# Redesigning a minibinder against a MerR family regulator

A target methionine, its flexible side chain surrounded by binder phenylalanines, marks this site on a MerR family transcriptional regulator from Methylocystaceae. The site is mostly helical and mixes hydrophobic and charged side chains. The minibinder has 65 residues.

Target: MTIDRAEMCRRVSVPSLSLQGWIEAGWIHASGGDGVTAFSEMDVARALLIRDLTGPMGVNADGVAVILDLVDQIHGLRQALRGLTLAVAAQDLPVRQRIWAGGARFAGGRGGAARMPAPGRRAHPAE

Starting binder: DDDDDDDEAFRRFKSKHGEATAAALDAIFEFFFGGGDLDDEESRREFRRKRRRFFRHLLLYYDTQ

Structure prediction before any mutation:
Amino acid sequence: MTIDRAEMCRRVSVPSLSLQGWIEAGWIHASGGDGVTAFSEMDVARALLIRDLTGPMGVNADGVAVILDLVDQIHGLRQALRGLTLAVAAQDLPVRQRIWAGGARFAGGRGGAARMPAPGRRAHPAE
Amino acid sequence: DDDDDDDEAFRRFKSKHGEATAAALDAIFEFFFGGGDLDDEESRREFRRKRRRFFRHLLLYYDTQ
Repeated sequence: MTIDRAEMCRRVSVPSLSLQGWIEAGWIHASGGDGVTAFSEMDVARALLIRDLTGPMGVNADGVAVILDLVDQIHGLRQALRGLTLAVAAQDLPVRQRIWAGGARFAGGRGGAARMPAPGRRAHPAE
Repeated sequence: DDDDDDDEAFRRFKSKHGEATAAALDAIFEFFFGGGDLDDEESRREFRRKRRRFFRHLLLYYDTQ
């Protein structure tokens, strides 16, 4: 399902000029071809956050840019970590043990940079 | 008479997206909004209200990604 610009402005309750400014700032990416703007529900949720940051929360444009970048980076890192964790959990025990041993070697092998404890050893080897 | 649970959105976010993710986002919130004057009750109420709004938006935003 795609949402056009008019619907976006209605859903978020903002003037078209505000939404255009956010697109020009790179805070919201408008997609679509041939002069048809397409937004998703994710874009609506992002716009609602931007509206509150700029309005009642009183964040200036530089602050909004930083917050959005950090929020997106945290989400991306979380998604990558969850994906890796699920892939490891799907492996047989010997493979999981080799992965954890290898990870500890890399983290510990850098001379005092062993600050990455193995995530979740929930499934201790039940041998 | 409301449940007066200003941290519900944060706890829901933490439960759904993990403690580390929630803590990182809370640190961002504290950086931008926690340096204010929290000496009176109105300022503290406004701080909690902003935090609840912030995490409600993050719940929605992360859930739609």

Every structure and effect on binding here is computed, not measured. Each trial changes the parent, the best binder so far, and only predicted improvements carry forward.

## Trial 1: L to I at position 25, R to F at position 53

Binder L25 rests against target V71 and I74, and binder R53 forms a salt bridge with target D52. My read on the prediction is a probable loss in affinity. The variant has no reliable pose, so contacts cannot show which change is responsible.

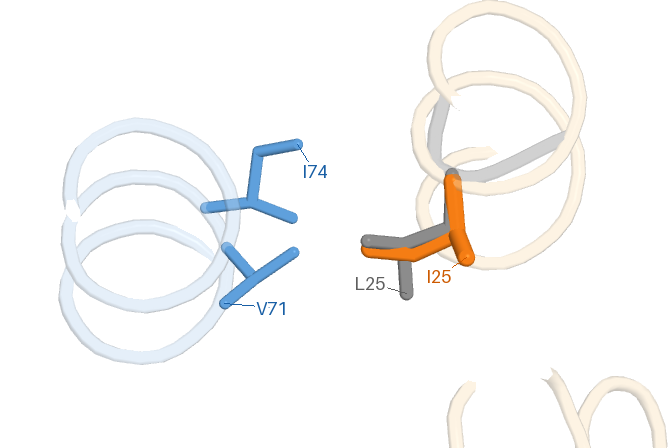
L to I at position 25 beside target V71 and I74, with the old side chain gray, the new one orange and target residues blue. In every panel, a dashed line is a polar contact in that particular model; a bond that most other predictions lack is treated as absent in the text.

## Trial 2: A to I at position 24, T to I at position 64

Binder A24 touches target I74, while binder T64 meets target E41 and M42. The short version: binding is predicted to worsen. The binder's placement becomes uncertain. Extra bulk may fit poorly at either position.

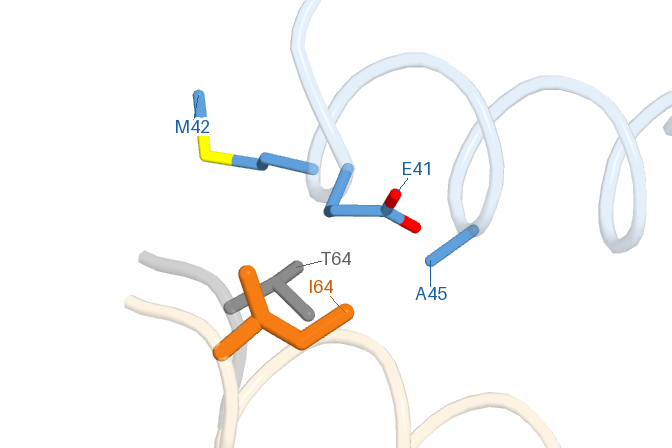
T to I at position 64, with target E41, M42 and A45.

## Trial 3: S to E at position 15, L to D at position 60

Binder S15 has no lasting target contact, and binder L60 leans on target A45. The modelled outcome is a less stable complex. No dependable pose emerges. A carboxylate beside a nonpolar patch could be costly, though the two changes are not separated.

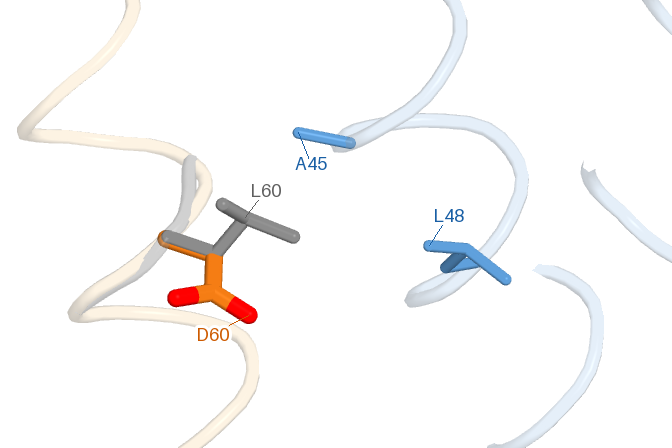
L to D at position 60, with target A45 and L48.

## Trial 4: L to F at position 25, Y to L at position 62

Binder L25 contacts target V71 and I74. Binder Y62 lies against target V71 and H75 and hydrogen-bonds to their backbone. Variant versus parent: a large predicted advantage to the parent. The new contacts are unresolved. Leucine cannot make tyrosine's side-chain hydrogen bonds, and phenylalanine may crowd its neighbours.

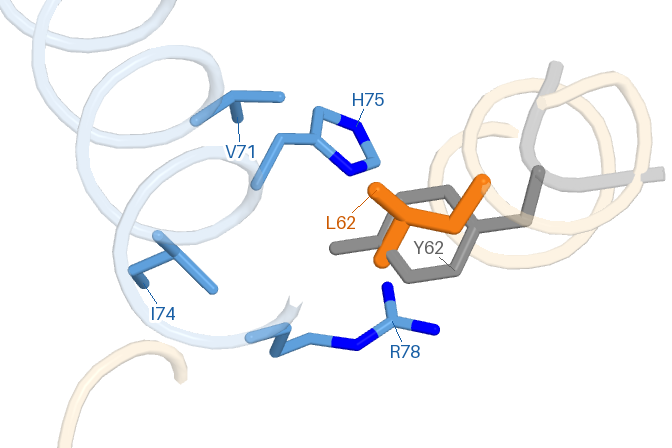
Y to L at position 62, with target V71, I74, H75 and R78.

## Trial 5: R to I at position 53, T to A at position 64

Binder R53 pairs with target D52, and binder T64 touches target E41 and M42. Consider this pair, which is predicted to improve binding. Binder I53 now sits against target D52, P56 and M57, binder A64 keeps only target M42, and binder L60 leaves target A45. Hydrophobic packing may outweigh the lost salt bridge, but neither change is isolated. Both carry forward.

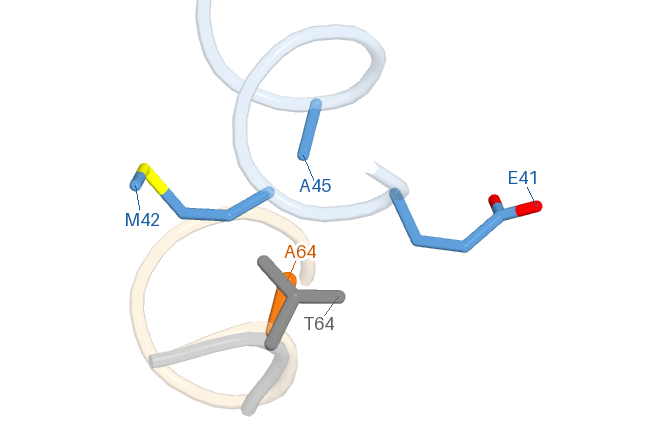
T to A at position 64, with target E41, M42 and A45.

## Trial 6: Y to W at position 62

In the new parent, binder Y62 touches target H75 and hydrogen-bonds to the backbone of target V71 and H75. My read is a large predicted loss in affinity. No trustworthy pose remains. An aromatic ring alone seems insufficient, and tyrosine's hydroxyl and shape probably matter.

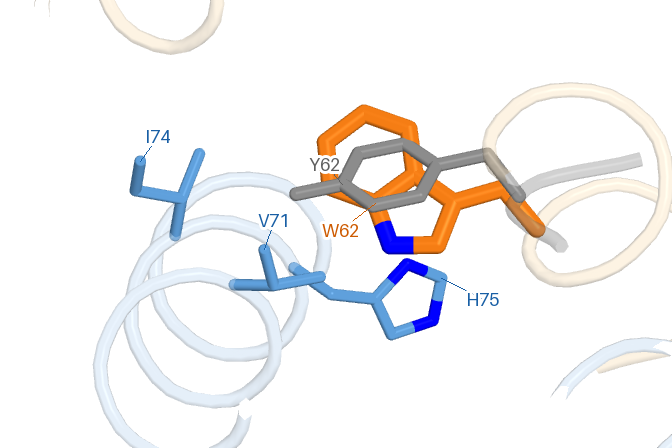
Y to W at position 62, with target V71, I74 and H75.

## Trial 7: D to E at position 3

Binder D3 sits in a loop without persistent target contact. In short, binding is expected to stay about the same. Binder E3 finds no partner either, consistent with a conservative change away from the interface.

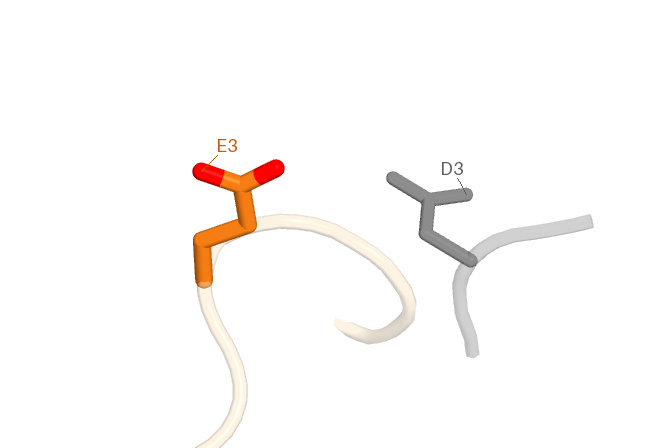
D to E at position 3, with the old binder laid onto the new pose and no target residue close enough to draw.

## Trial 8: Y to W at position 61

Binder Y61 nestles among target M42, A45, R46 and V71, hydrogen-bonding to target R46 and D72. The computed outcome is a strongly destabilized complex. Binder W61 touches target M42, R46, L49, V71 and D72, but the hydrogen bonds are gone. A larger ring apparently cannot replace a hydroxyl, which can both donate and accept hydrogen bonds.

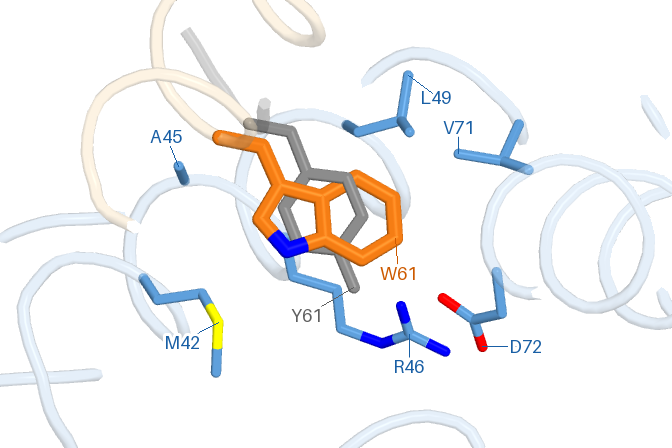
Y to W at position 61, with target M42, A45, R46, L49, V71 and D72.

## Trial 9: G to V at position 36, F to Y at position 47

Neither binder G36, in a loop, nor binder F47, in the third helix, touches the target consistently. Against the parent, the predicted advantage goes to the variant. The new residues also lack stable target contacts, so contacts do not explain the gain. An effect on the binder's own fold is possible. Both changes carry forward.

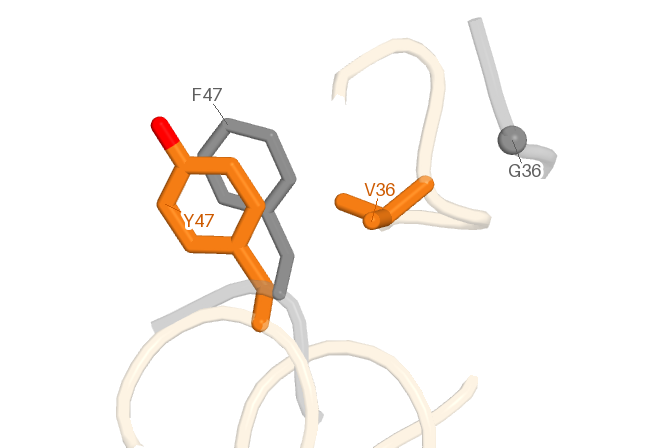
G to V at position 36 and F to Y at position 47, with no target residue within drawing range.

## Trial 10: Y to H at positions 61 and 62

Binder Y61 hydrogen-bonds to target R46 and D72, and binder Y62 to the backbone of target V71 and H75. Consider this double change, which greatly worsens modelled binding. The binder cannot be placed reliably. Histidine is shorter than tyrosine and may fail to reach the same partners.

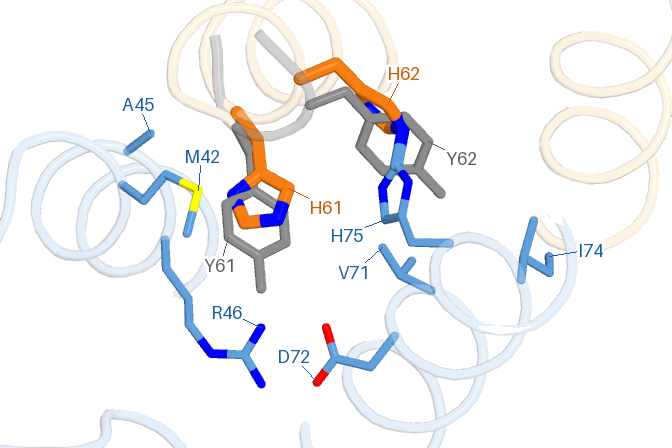
Y to H at positions 61 and 62, with target residues including R46, V71, D72 and H75.

## Trial 11: H to L at position 57

Binder H57 contacts target L48, L49 and D52, hydrogen-bonding to the aspartate. I read the prediction as probably no real difference. Binder L57 keeps those neighbours without the hydrogen bond, and binder L60 regains target A45. Packing may compensate for the lost bond. The parent keeps histidine.

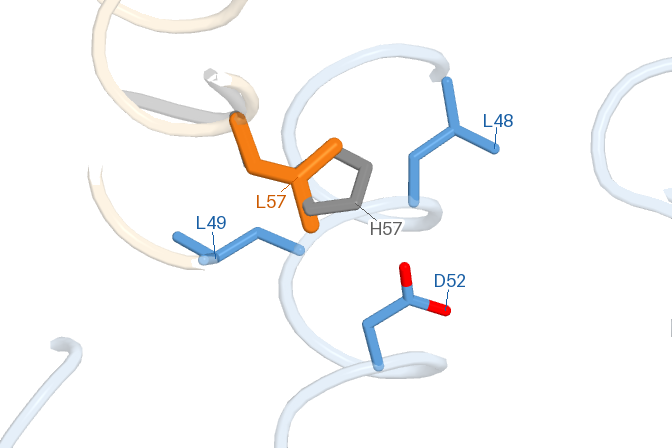
H to L at position 57, with target L48, L49 and D52.

## Trial 12: L to I at position 60, Y to V at position 62

Binder L60 only grazes target A45, while binder Y62 engages target V71 and H75. The short version: far worse predicted binding. The pose is unresolved. Given the result with tryptophan at position 62, losing the tyrosine is the likelier cause, though isoleucine may contribute.

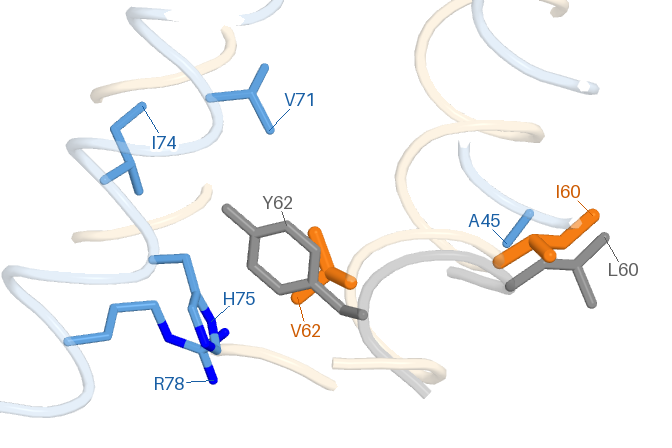
Y to V at position 62 and L to I at position 60, with target A45, V71, I74, H75 and R78.

## Trial 13: H to R at position 57

Binder H57 lies against target L48 and L49 and hydrogen-bonds to target D52. The modelled outcome is a more stable complex. Binder R57 keeps both leucine contacts and forms a salt bridge with target D52, despite the like charge of nearby target R51. Binder F54 and L60 pick up target L53 and A45, respectively. Since leucine only ties here, the charge pairing plausibly supplies the gain. The change carries forward.

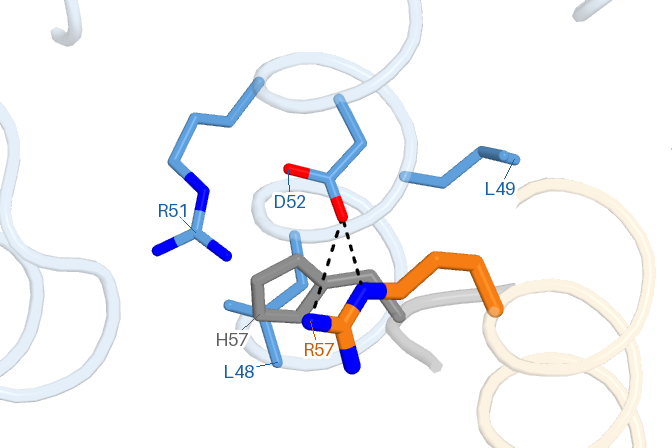
H to R at position 57, with target L48, L49, R51 and D52.

## Trial 14: A to S at position 24, F to Y at position 32

Binder A24 touches target I74, and binder F32 covers target V66 and I67. Variant versus parent: a predicted tie. Binder S24 keeps target I74, and binder Y32 keeps only target I67. The pose shifts, and binder H17 loses target R78. These contacts do not explain the tie. The parent stays.

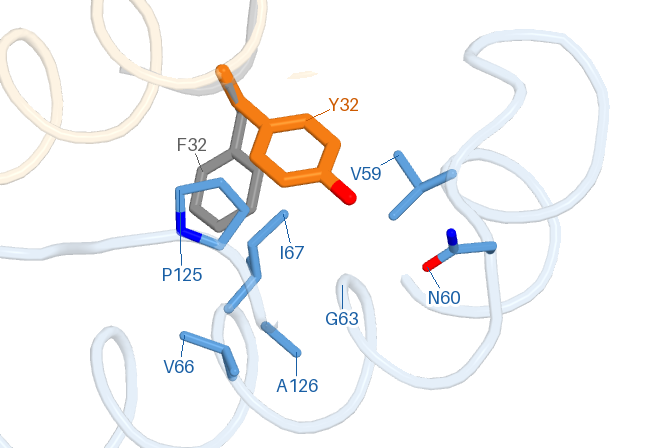
F to Y at position 32, with target residues including V59, G63, V66 and I67.

## Trial 15: D to G at position 37, Y to H at position 62

Binder D37, in a loop, has no regular target partner, while binder Y62 hydrogen-bonds to the backbone of target V71 and H75. Consider this pair, which is expected to worsen binding. Binder H62 merely brushes target V71 and R78. Binder H17 loses target R78 and binder L25 loses target V71, while binder L58 and Y61 gain target L49. The missing backbone hydrogen bonds probably matter, although glycine may also loosen the loop.

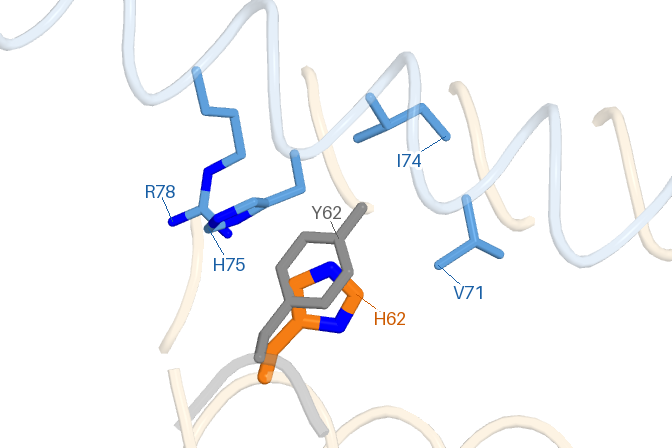
Y to H at position 62, with target V71, I74, H75 and R78.

## Trial 16: I to F at position 28

Binder I28 fits against target L70 and I74. My read on the prediction is a probable loss in affinity. Binder F28 keeps target L70 but trades target I74 for I67. Binder F32 and Y61 gain contacts, while binder L25, F54 and L60 lose target V71, L53 and A45, respectively. The larger ring may disturb the fit across the interface.

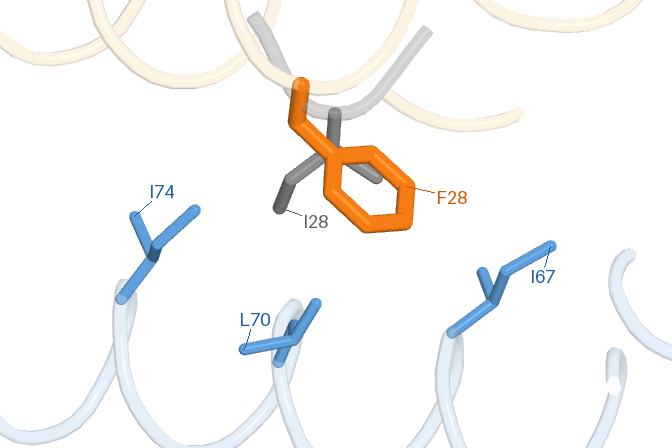
I to F at position 28, with target I67, L70 and I74.

## The resulting design

The best design comes from trial 13. It carries G to V at position 36, F to Y at 47, R to I at 53, H to R at 57 and T to A at 64. It is predicted to bind far better than the start, with a confidently modelled interface.

Final binder: DDDDDDDEAFRRFKSKHGEATAAALDAIFEFFFGGVDLDDEESRREYRRKRRIFFRRLLLYYDAQ

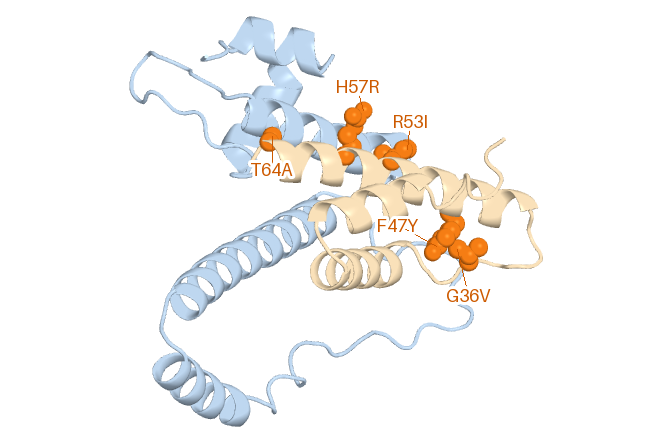
The whole final complex, with the target pale blue, the binder pale orange and side chains that differ from the start as orange spheres.

## What this target wants

The predictions favor tyrosine at binder positions 61 and 62, the first hydrogen-bonding to target R46 and D72, the second to the backbone of target V71 and H75. They also favor arginine at binder position 57, opposite target D52.

Hydrophobic side chains supply much of the remaining modelled interface. Binder A24, L25, I28 and F32 line the target helix bearing V66 through I74, while binder F33, I53 and F54 surround target M57. Binder I53 with A64, and V36 with Y47, are supported only as pairs.

The predictions argue against replacing either tyrosine at binder positions 61 and 62, even with another aromatic, and against phenylalanine at position 28. Extra bulk at binder position 24, replacements for L25 and a negative charge at 60 also warrant caution, though each appears only alongside another change.